# Nanobody substitutions against an acetolactate synthase small subunit

A lone tryptophan marked the binding site on the target, the small subunit of acetolactate synthase from Paraburkholderia. It lay among strands bearing threonines, histidines and arginines. All structures and binding effects described here came from computation, not from measurement.

Target sequence: MPENDRFRHQLQVTFTSDNEDAYASLERVTGCARRTGVELMSLRITRRGFHCHAWLRVGSDSRAAIDLLSNRLSAVIGLDDLLCCSDDVRVDSVD

Starting nanobody (VHH) sequence: EVQLVESGGGLVQAGGSLRLSCVASGISLGGRVLAWYRQPPGNERDWVATILGDATLYADSVKGRFTVSRDNAKNTLYLQMNSLEPEDTATYYCWDLQRDIWGQGTLVTVSS

The two are predicted to dock like this:
């Protein structure tokens, strides 16, 4: 089985929400990722003061899946407070 | 060892400007999620801005007045603060979200 820590194509997603909106925002983002069929690689969510910060990395062997997710997230009403950055990761390196 | 070091804080009159720097060592800042936070006296740290790649987000309280940027060649994160208000008085920190590493902070005091 290939190393499940590595995929050819990856997307970083980060968002910041008010504490009371954190679950809803997380559900929207992770729901989009699940429906798109990308693999969750890492997730960190941290409450700090009046905000929650989330960062996640998803991966796929399909660049089209990564691009589709990025487009879906940027188009969803109520997700205006997030950033995406796509990566092509060499198989022999992991940050 | 990985370190983040902020500088550029000081005393400034309301309406003034400052540029803060956060220099990283032991890690490359390129491609990372980086943020600025501030801690007003007697209060919790509060989010100011986030950068990932070329994209940025800002807290409503600073939108239009503050600009975050990154110079990967200098391994430095910047916060340009314009139209400063007394409510901006705080210790400002840079944060690498992925490693959960904070700098030591730099104090900004805005007098009326």
């Amino acid at each position: 089985m290939p190393e499940n820590d590595r995929f050819r194509h990856q997307l970083q997603v980060t968002f910041t929400s008010d504490n009371e909106d954190a679950y809803a925002s997380l559900e929207r983002v992770t729901g989009c990722a699940r429906r798109t069929g990308v693999e969750l690689m890492s997730l960190r969510i941290t409450r700090r003061g009046f905000h929650c910060h989330a960062w996640l990395r998803v991966g796929s062997d399909s660049r089209a899946a990564i691009d589709l997710l990025s487009n879906r997230l940027s188009a969803v009403i109520g997700l205006d407070d997030l950033l995406c950055c796509s990566d092509d990761v060499r198989v022999d390196s992991v940050d | 060892e990985v370190q983040l070091v902020e500088s550029g804080g000081g005393l400034v009159q309301a309406g003034g400007s400052l540029r803060l720097s956060c220099v990283a060592s032991g890690i490359s800042l390129g491609g990372r999620v980086l943020a600025w936070y501030r801690q007003p006296p007697g209060n919790e740290r509060d989010w100011v801005a986030t950068i990932l790649g070329d994209a940025t987000l800002y807290a409503d309280s600073v939108k239009g007045r503050f600009t975050v940027s990154r110079d990967n060649a200098k391994n430095t994160l910047y916060l340009q603060m314009n139209s400063l208000e007394p409510e901006d008085t705080a210790t400002y920190y840079c944060w690498d979200l992925q490693r959960d590493i904070w700098g030591q902070g730099t104090l900004v005091t805005v007098s009326s």

Numbering runs sequentially along each chain rather than following an antibody scheme. Each candidate was made from the running best and compared with it.

## CDR2 and the target's Leu83 strand

Following p.Leu57Phe in CDR2, the binder was predicted to bind more weakly. The leucine had rested against target Asp81 and Leu83. The phenylalanine variant could not be placed reliably, so crowding by the rigid ring was only a possible explanation.

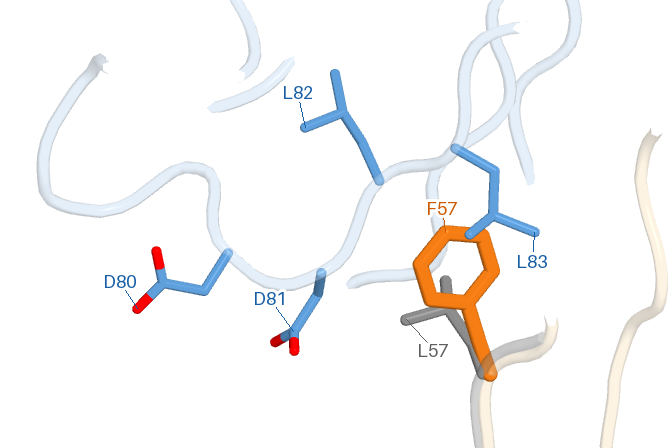
The p.Leu57Phe variant laid onto the earlier pose near target Asp81 and Leu83, with the old side chain gray, the new one orange and target residues blue. Here and below, any dashes link polar atoms that lie close in one sampled model; the text counts only contacts that most of the models share.

Swapped into the running best, p.Leu57Ala boosted modelled binding and was carried forward. Alanine still touched target Asp81 and Leu83. Binder Thr50 also reached Leu83, although binder Trp47 left target His53. A smaller side chain may have let CDR2 settle closer to the strand.

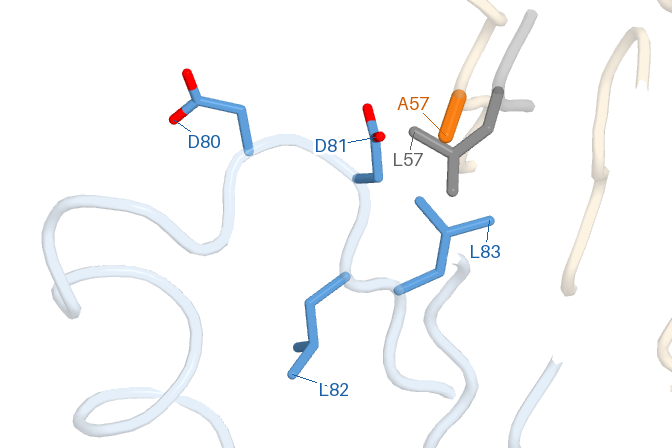
The p.Leu57Ala substitution beside target Asp81 and Leu83.

The p.Leu52Phe variant, also in CDR2, was expected to bind more weakly than the running best. Leucine had nestled among target Gln12, Thr14, Leu83, Cys84 and Cys85. Phenylalanine lost Thr14, and binder Gly31 lost its backbone hydrogen bond to Gln12. A new backbone bond between binder Arg45 and target Gly49 apparently did not compensate.

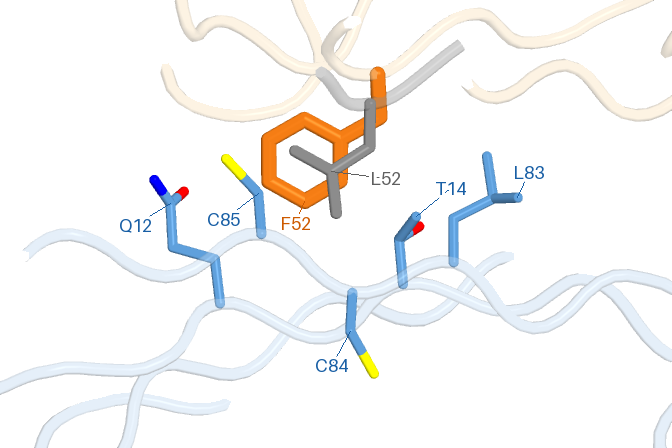
The p.Leu52Phe substitution among target Gln12, Thr14, Leu83, Cys84 and Cys85.

Engineered into the running best, p.Leu52Lys greatly loosened predicted binding. No dependable binding mode emerged. The leucine's surroundings, including target Leu83, Cys84 and Cys85, were uncharged and probably a costly place to bury a lysine.

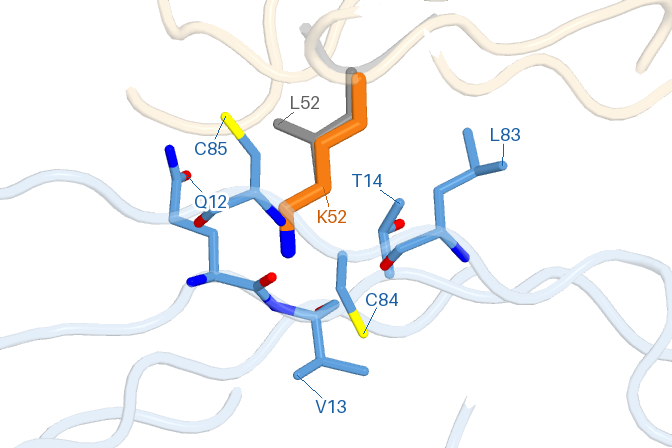
The p.Leu52Lys variant laid onto the earlier pose near target Gln12, Thr14, Leu83 and Cys85.

Once p.Leu52Tyr was made, the computed interaction was severely undermined. The binder's placement was again uncertain. Together with the phenylalanine result, this suggested that the space between target Thr14 and Leu83 suited a branched aliphatic side chain better than a ring.

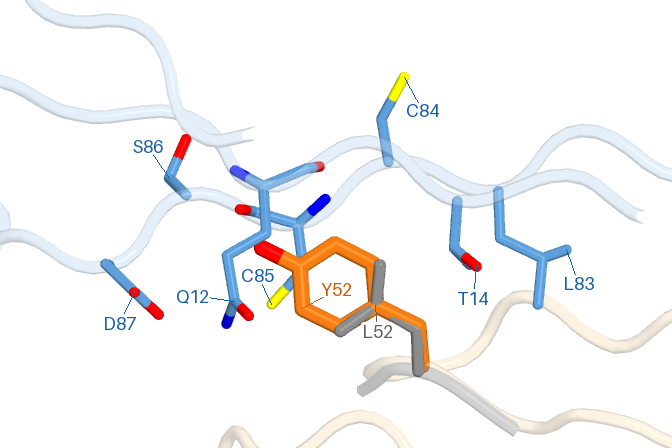
The p.Leu52Tyr variant laid onto the earlier pose near target Gln12, Thr14, Leu83 and Cys85.

The p.Thr56Lys variant in CDR2 showed essentially unchanged predicted binding and was not kept. Threonine and lysine both merely grazed target Leu83, so the side chain probably mattered little. Elsewhere, binder Gln98 gained a backbone hydrogen bond to target Arg44.

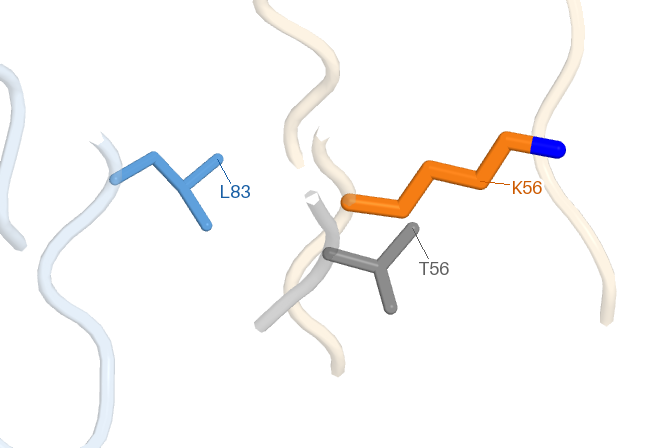
The p.Thr56Lys substitution near target Leu83.

## CDR3 and CDR2 across the target's strands

Following p.Gln98Glu in CDR3, the binder was predicted to bind more strongly and became the running best. The residue stayed against target Trp55 but traded a hydrogen bond to Gln12 for a backbone bond to Arg44. That bond had brought no evident benefit in the previous candidate, so the likelier cause was the negative charge near target Arg44 and Arg57.

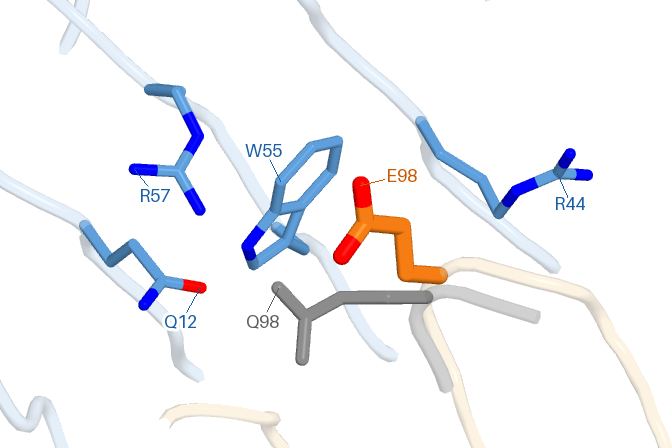
The p.Gln98Glu substitution with target Gln12, Arg44, Trp55 and Arg57.

Swapped into CDR2, p.Ala55Lys left modelled binding about the same, and alanine stayed. Contact with target Leu83 gave way to a hydrogen bond with the backbone of target Cys84, apparently an even exchange.

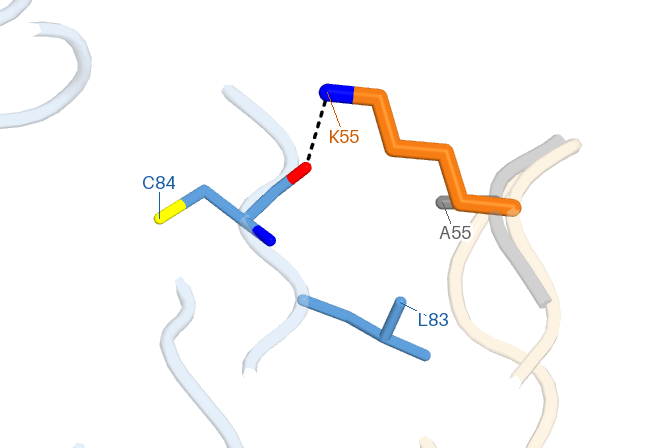
The p.Ala55Lys substitution beside target Leu83 and Cys84.

The p.Leu97Thr variant in CDR3 was expected to bind on par with the running best and was not adopted. Threonine kept the leucine's backbone bond to target Arg44 and its contact with His53, but lost Trp55. Binder Tyr37 lost its hydrogen bond to target His53, and binder Trp47 left target Asp81. New contacts from binder Arg45 and Asp46 to target Gly49 and Phe50 may have offset these losses.

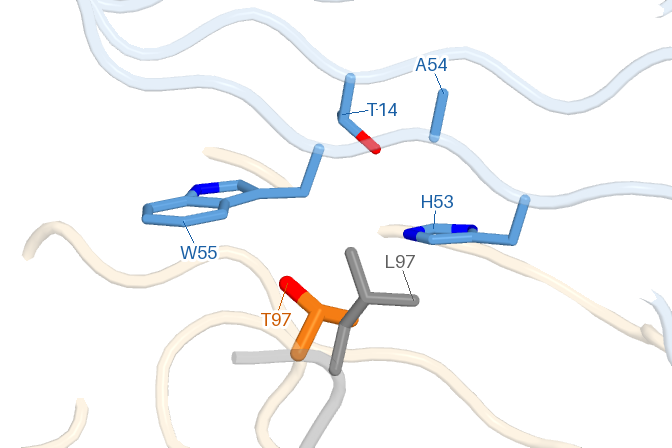
The p.Leu97Thr substitution near target Thr14, His53 and Trp55.

Engineered into the running best, which now carried Glu98, p.Leu52Phe sharply loosened predicted binding. This time no trustworthy pose replaced the leucine's fit between target Thr14 and Leu83. The ring had been unfavorable in both backgrounds.

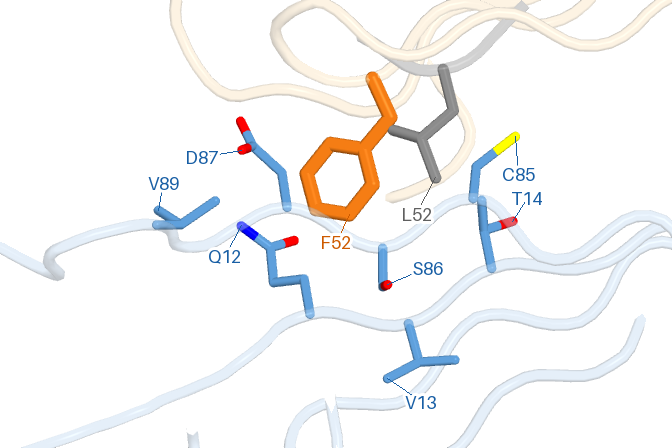
The p.Leu52Phe substitution near target Gln12, Val13, Thr14 and Cys85.

Once p.Glu98Trp was made, the modelled interaction was badly undermined. Tryptophan retained the backbone bond to target Arg44 and the contact with Trp55, while binder Glu44 slipped off target Gly49. These small shifts did not explain so large a drop, though losing the negative charge near the arginines may have contributed.

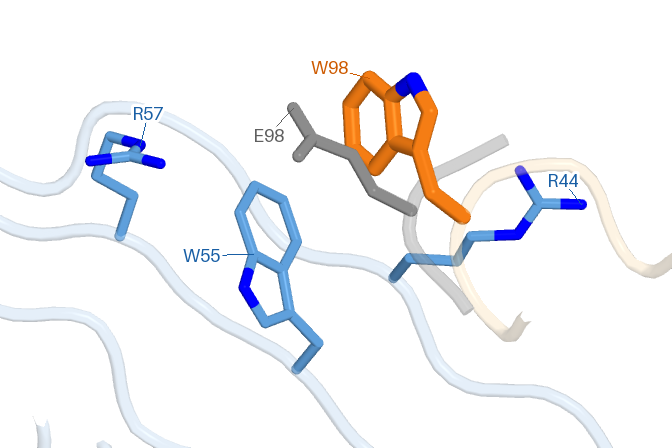
The p.Glu98Trp substitution with target Arg44, Trp55 and Arg57.

The p.Glu98Phe variant showed poorer predicted binding. It too kept the contacts with target Arg44 and Trp55, but binder Val33 lost touch with Trp55. Glutamate had now outperformed an amide and both rings, consistent with a preference for negative charge.

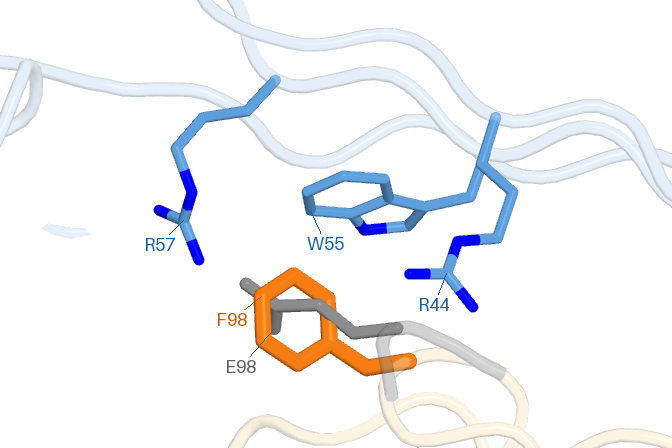
The p.Glu98Phe substitution with target Arg44, Trp55 and Arg57.

## The CDR loops around target Gln12, Thr14 and Cys85

Following p.Gly31Lys in CDR1, the binder was expected to bind more strongly, and the substitution was retained. Glycine had offered only a backbone hydrogen bond to target Gln12. Lysine kept it, lay along target Cys85 and hydrogen-bonded to the backbone of Ser86, plausibly using both its hydrocarbon stem and its amine. Binder Leu52 also gained contact with target Val13.

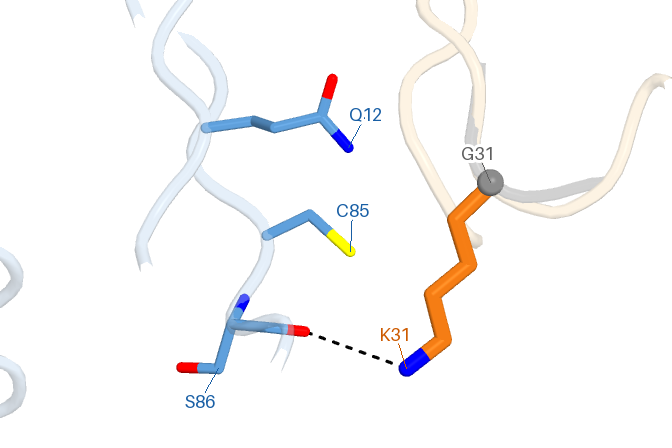
The p.Gly31Lys substitution with target Gln12, Cys85 and Ser86.

Swapped into the running best, p.Leu97Ala impaired computed binding. Leucine had touched target His53 and made a backbone bond to Arg44, whereas alanine touched only Trp55. Binder Leu52 also lost target Val13 and Thr14, and binder Trp95 lost target Thr46, suggesting that the loosening spread beyond CDR3.

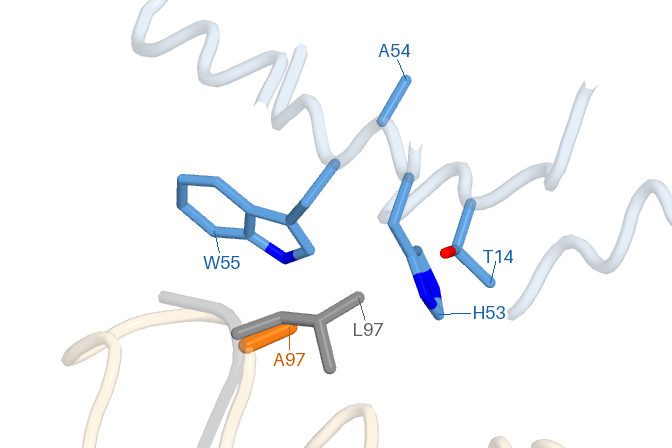
The p.Leu97Ala substitution near target Thr14, His53 and Trp55.

The p.Val33Ala variant in CDR1 was predicted to bind more strongly and became the running best. Valine had pressed against target Thr14 and Trp55, while alanine only brushed them and Gln12. Thr14 now met binder Leu97 instead of binder Leu52. Removing bulk may have let the neighbors fit better, but the contacts did not clearly explain the gain.

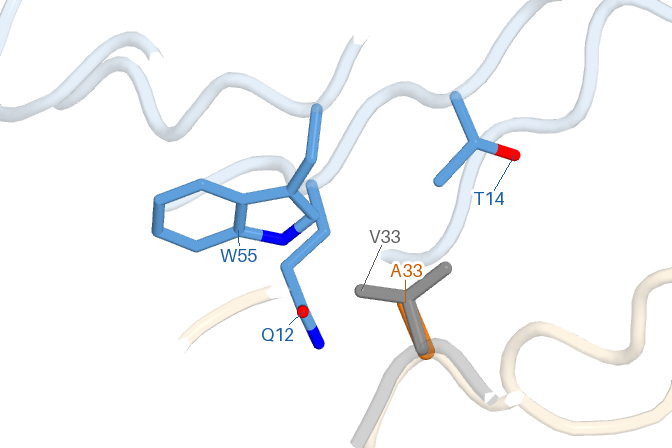
The p.Val33Ala substitution near target Gln12, Thr14 and Trp55.

Engineered into CDR2, p.Gly53Thr greatly loosened modelled binding. Threonine made fuller contact with target Cys85, which glycine had only skimmed. However, binder Lys31 lost its bond to target Ser86, and binder Leu52 left target Val13. The loop may have needed glycine's small size or its backbone freedom.

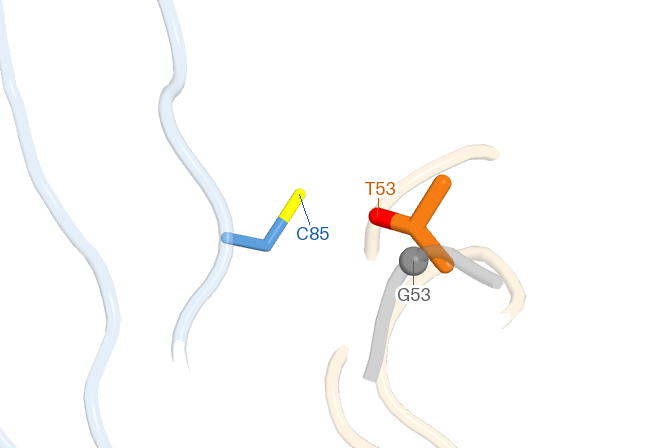
The p.Gly53Thr substitution beside target Cys85.

Once p.Leu97Val was made, the predicted interaction was undermined. Leucine had spanned target Thr14, His53 and Trp55, with a backbone bond to Arg44. Valine kept only Trp55, and binder Lys31 lost its bond to target Ser86. Size alone was not the explanation, since the similarly sized threonine had been tolerated in an earlier background. Threonine, unlike alanine and valine, had held on to His53 and Arg44.

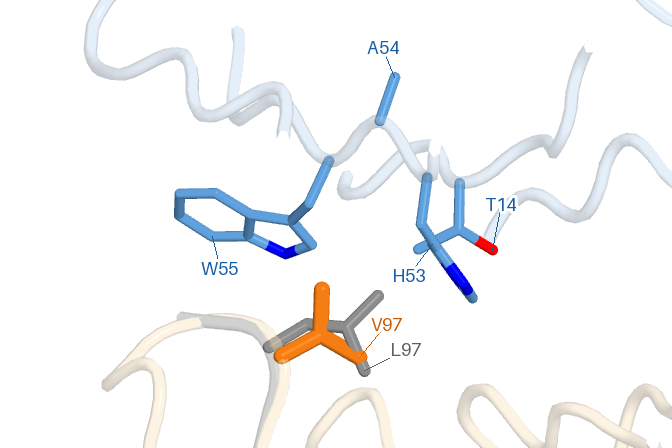
The p.Leu97Val substitution near target Thr14, His53 and Trp55.

## The charged edges of the site

The p.Lys31Arg variant showed about the same computed binding, so lysine stayed. Arginine reproduced the contacts with target Gln12, Cys85 and Ser86 and added a salt bridge to Asp87. The bridge brought no clear benefit, perhaps because water competed for the charges.

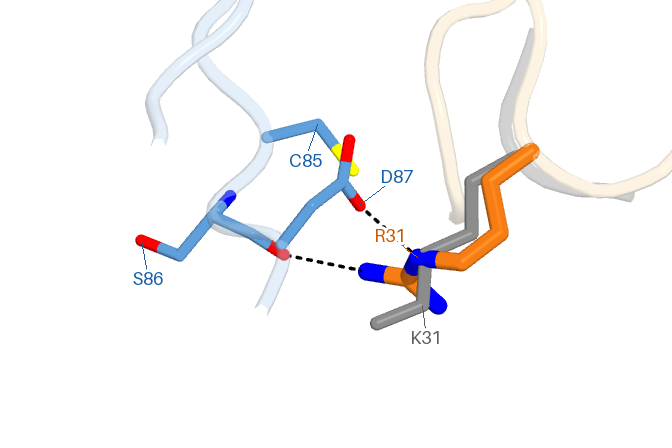
The p.Lys31Arg substitution with target Cys85, Ser86 and Asp87.

Following p.Asp100Tyr in CDR3, the binder was predicted to bind more weakly. Aspartate had lain against target Arg44 and formed a salt bridge with it. Tyrosine touched Arg44 and Thr46, but this extra packing apparently could not replace the charge pairing.

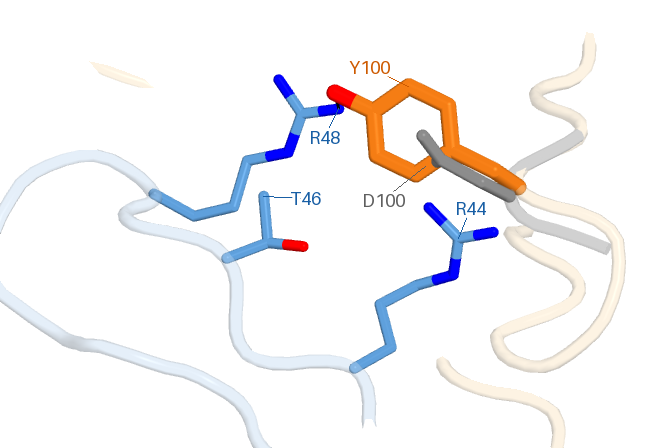
The p.Asp100Tyr substitution near target Arg44, Thr46 and Arg48.

## The whole interface

The best design overall was p.Gly31Lys+p.Val33Ala+p.Leu57Ala+p.Gln98Glu. It was predicted to bind far better than the starting nanobody, with a confidently modelled interface.

Final sequence: EVQLVESGGGLVQAGGSLRLSCVASGISLGKRALAWYRQPPGNERDWVATILGDATAYADSVKGRFTVSRDNAKNTLYLQMNSLEPEDTATYYCWDLERDIWGQGTLVTVSS

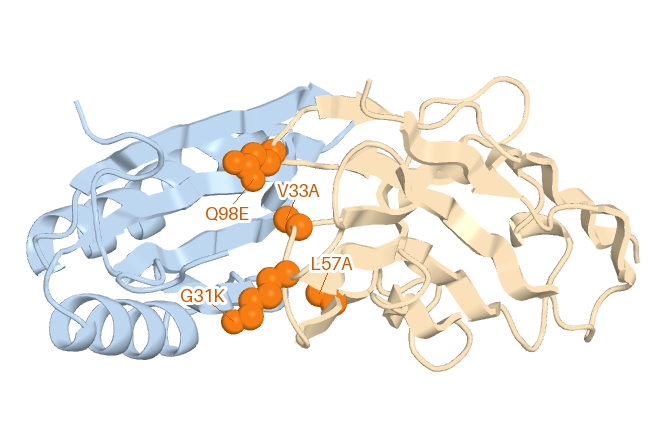
The final complex, with the target pale blue, the binder pale orange and the side chains that differ from the start as orange spheres.

The predictions favored an interface carried by binder Leu52, against target Gln12, Val13 and Leu83 through Cys85, and binder Leu97, across target Thr14, His53 and Trp55. They favored acidic side chains at binder positions 98 and 100, which in the final model formed salt bridges with target Arg57 and Arg44, respectively. Binder position 31 did best with a long basic side chain reaching target Cys85 and Ser86. Binder Tyr37, Trp47, Trp95 and Trp102 added aromatic contacts around target Thr16, Arg48 and His53, but were never varied.

Elsewhere on the binder, the predictions favored small residues: alanine at 33 and 57, and glycine at 53. Positions 55 and 56 tolerated lysine without gain. The substitutions to avoid were aromatic rings at 52, 57, 98 and 100, lysine at 52, threonine at 53, and alanine or valine at 97.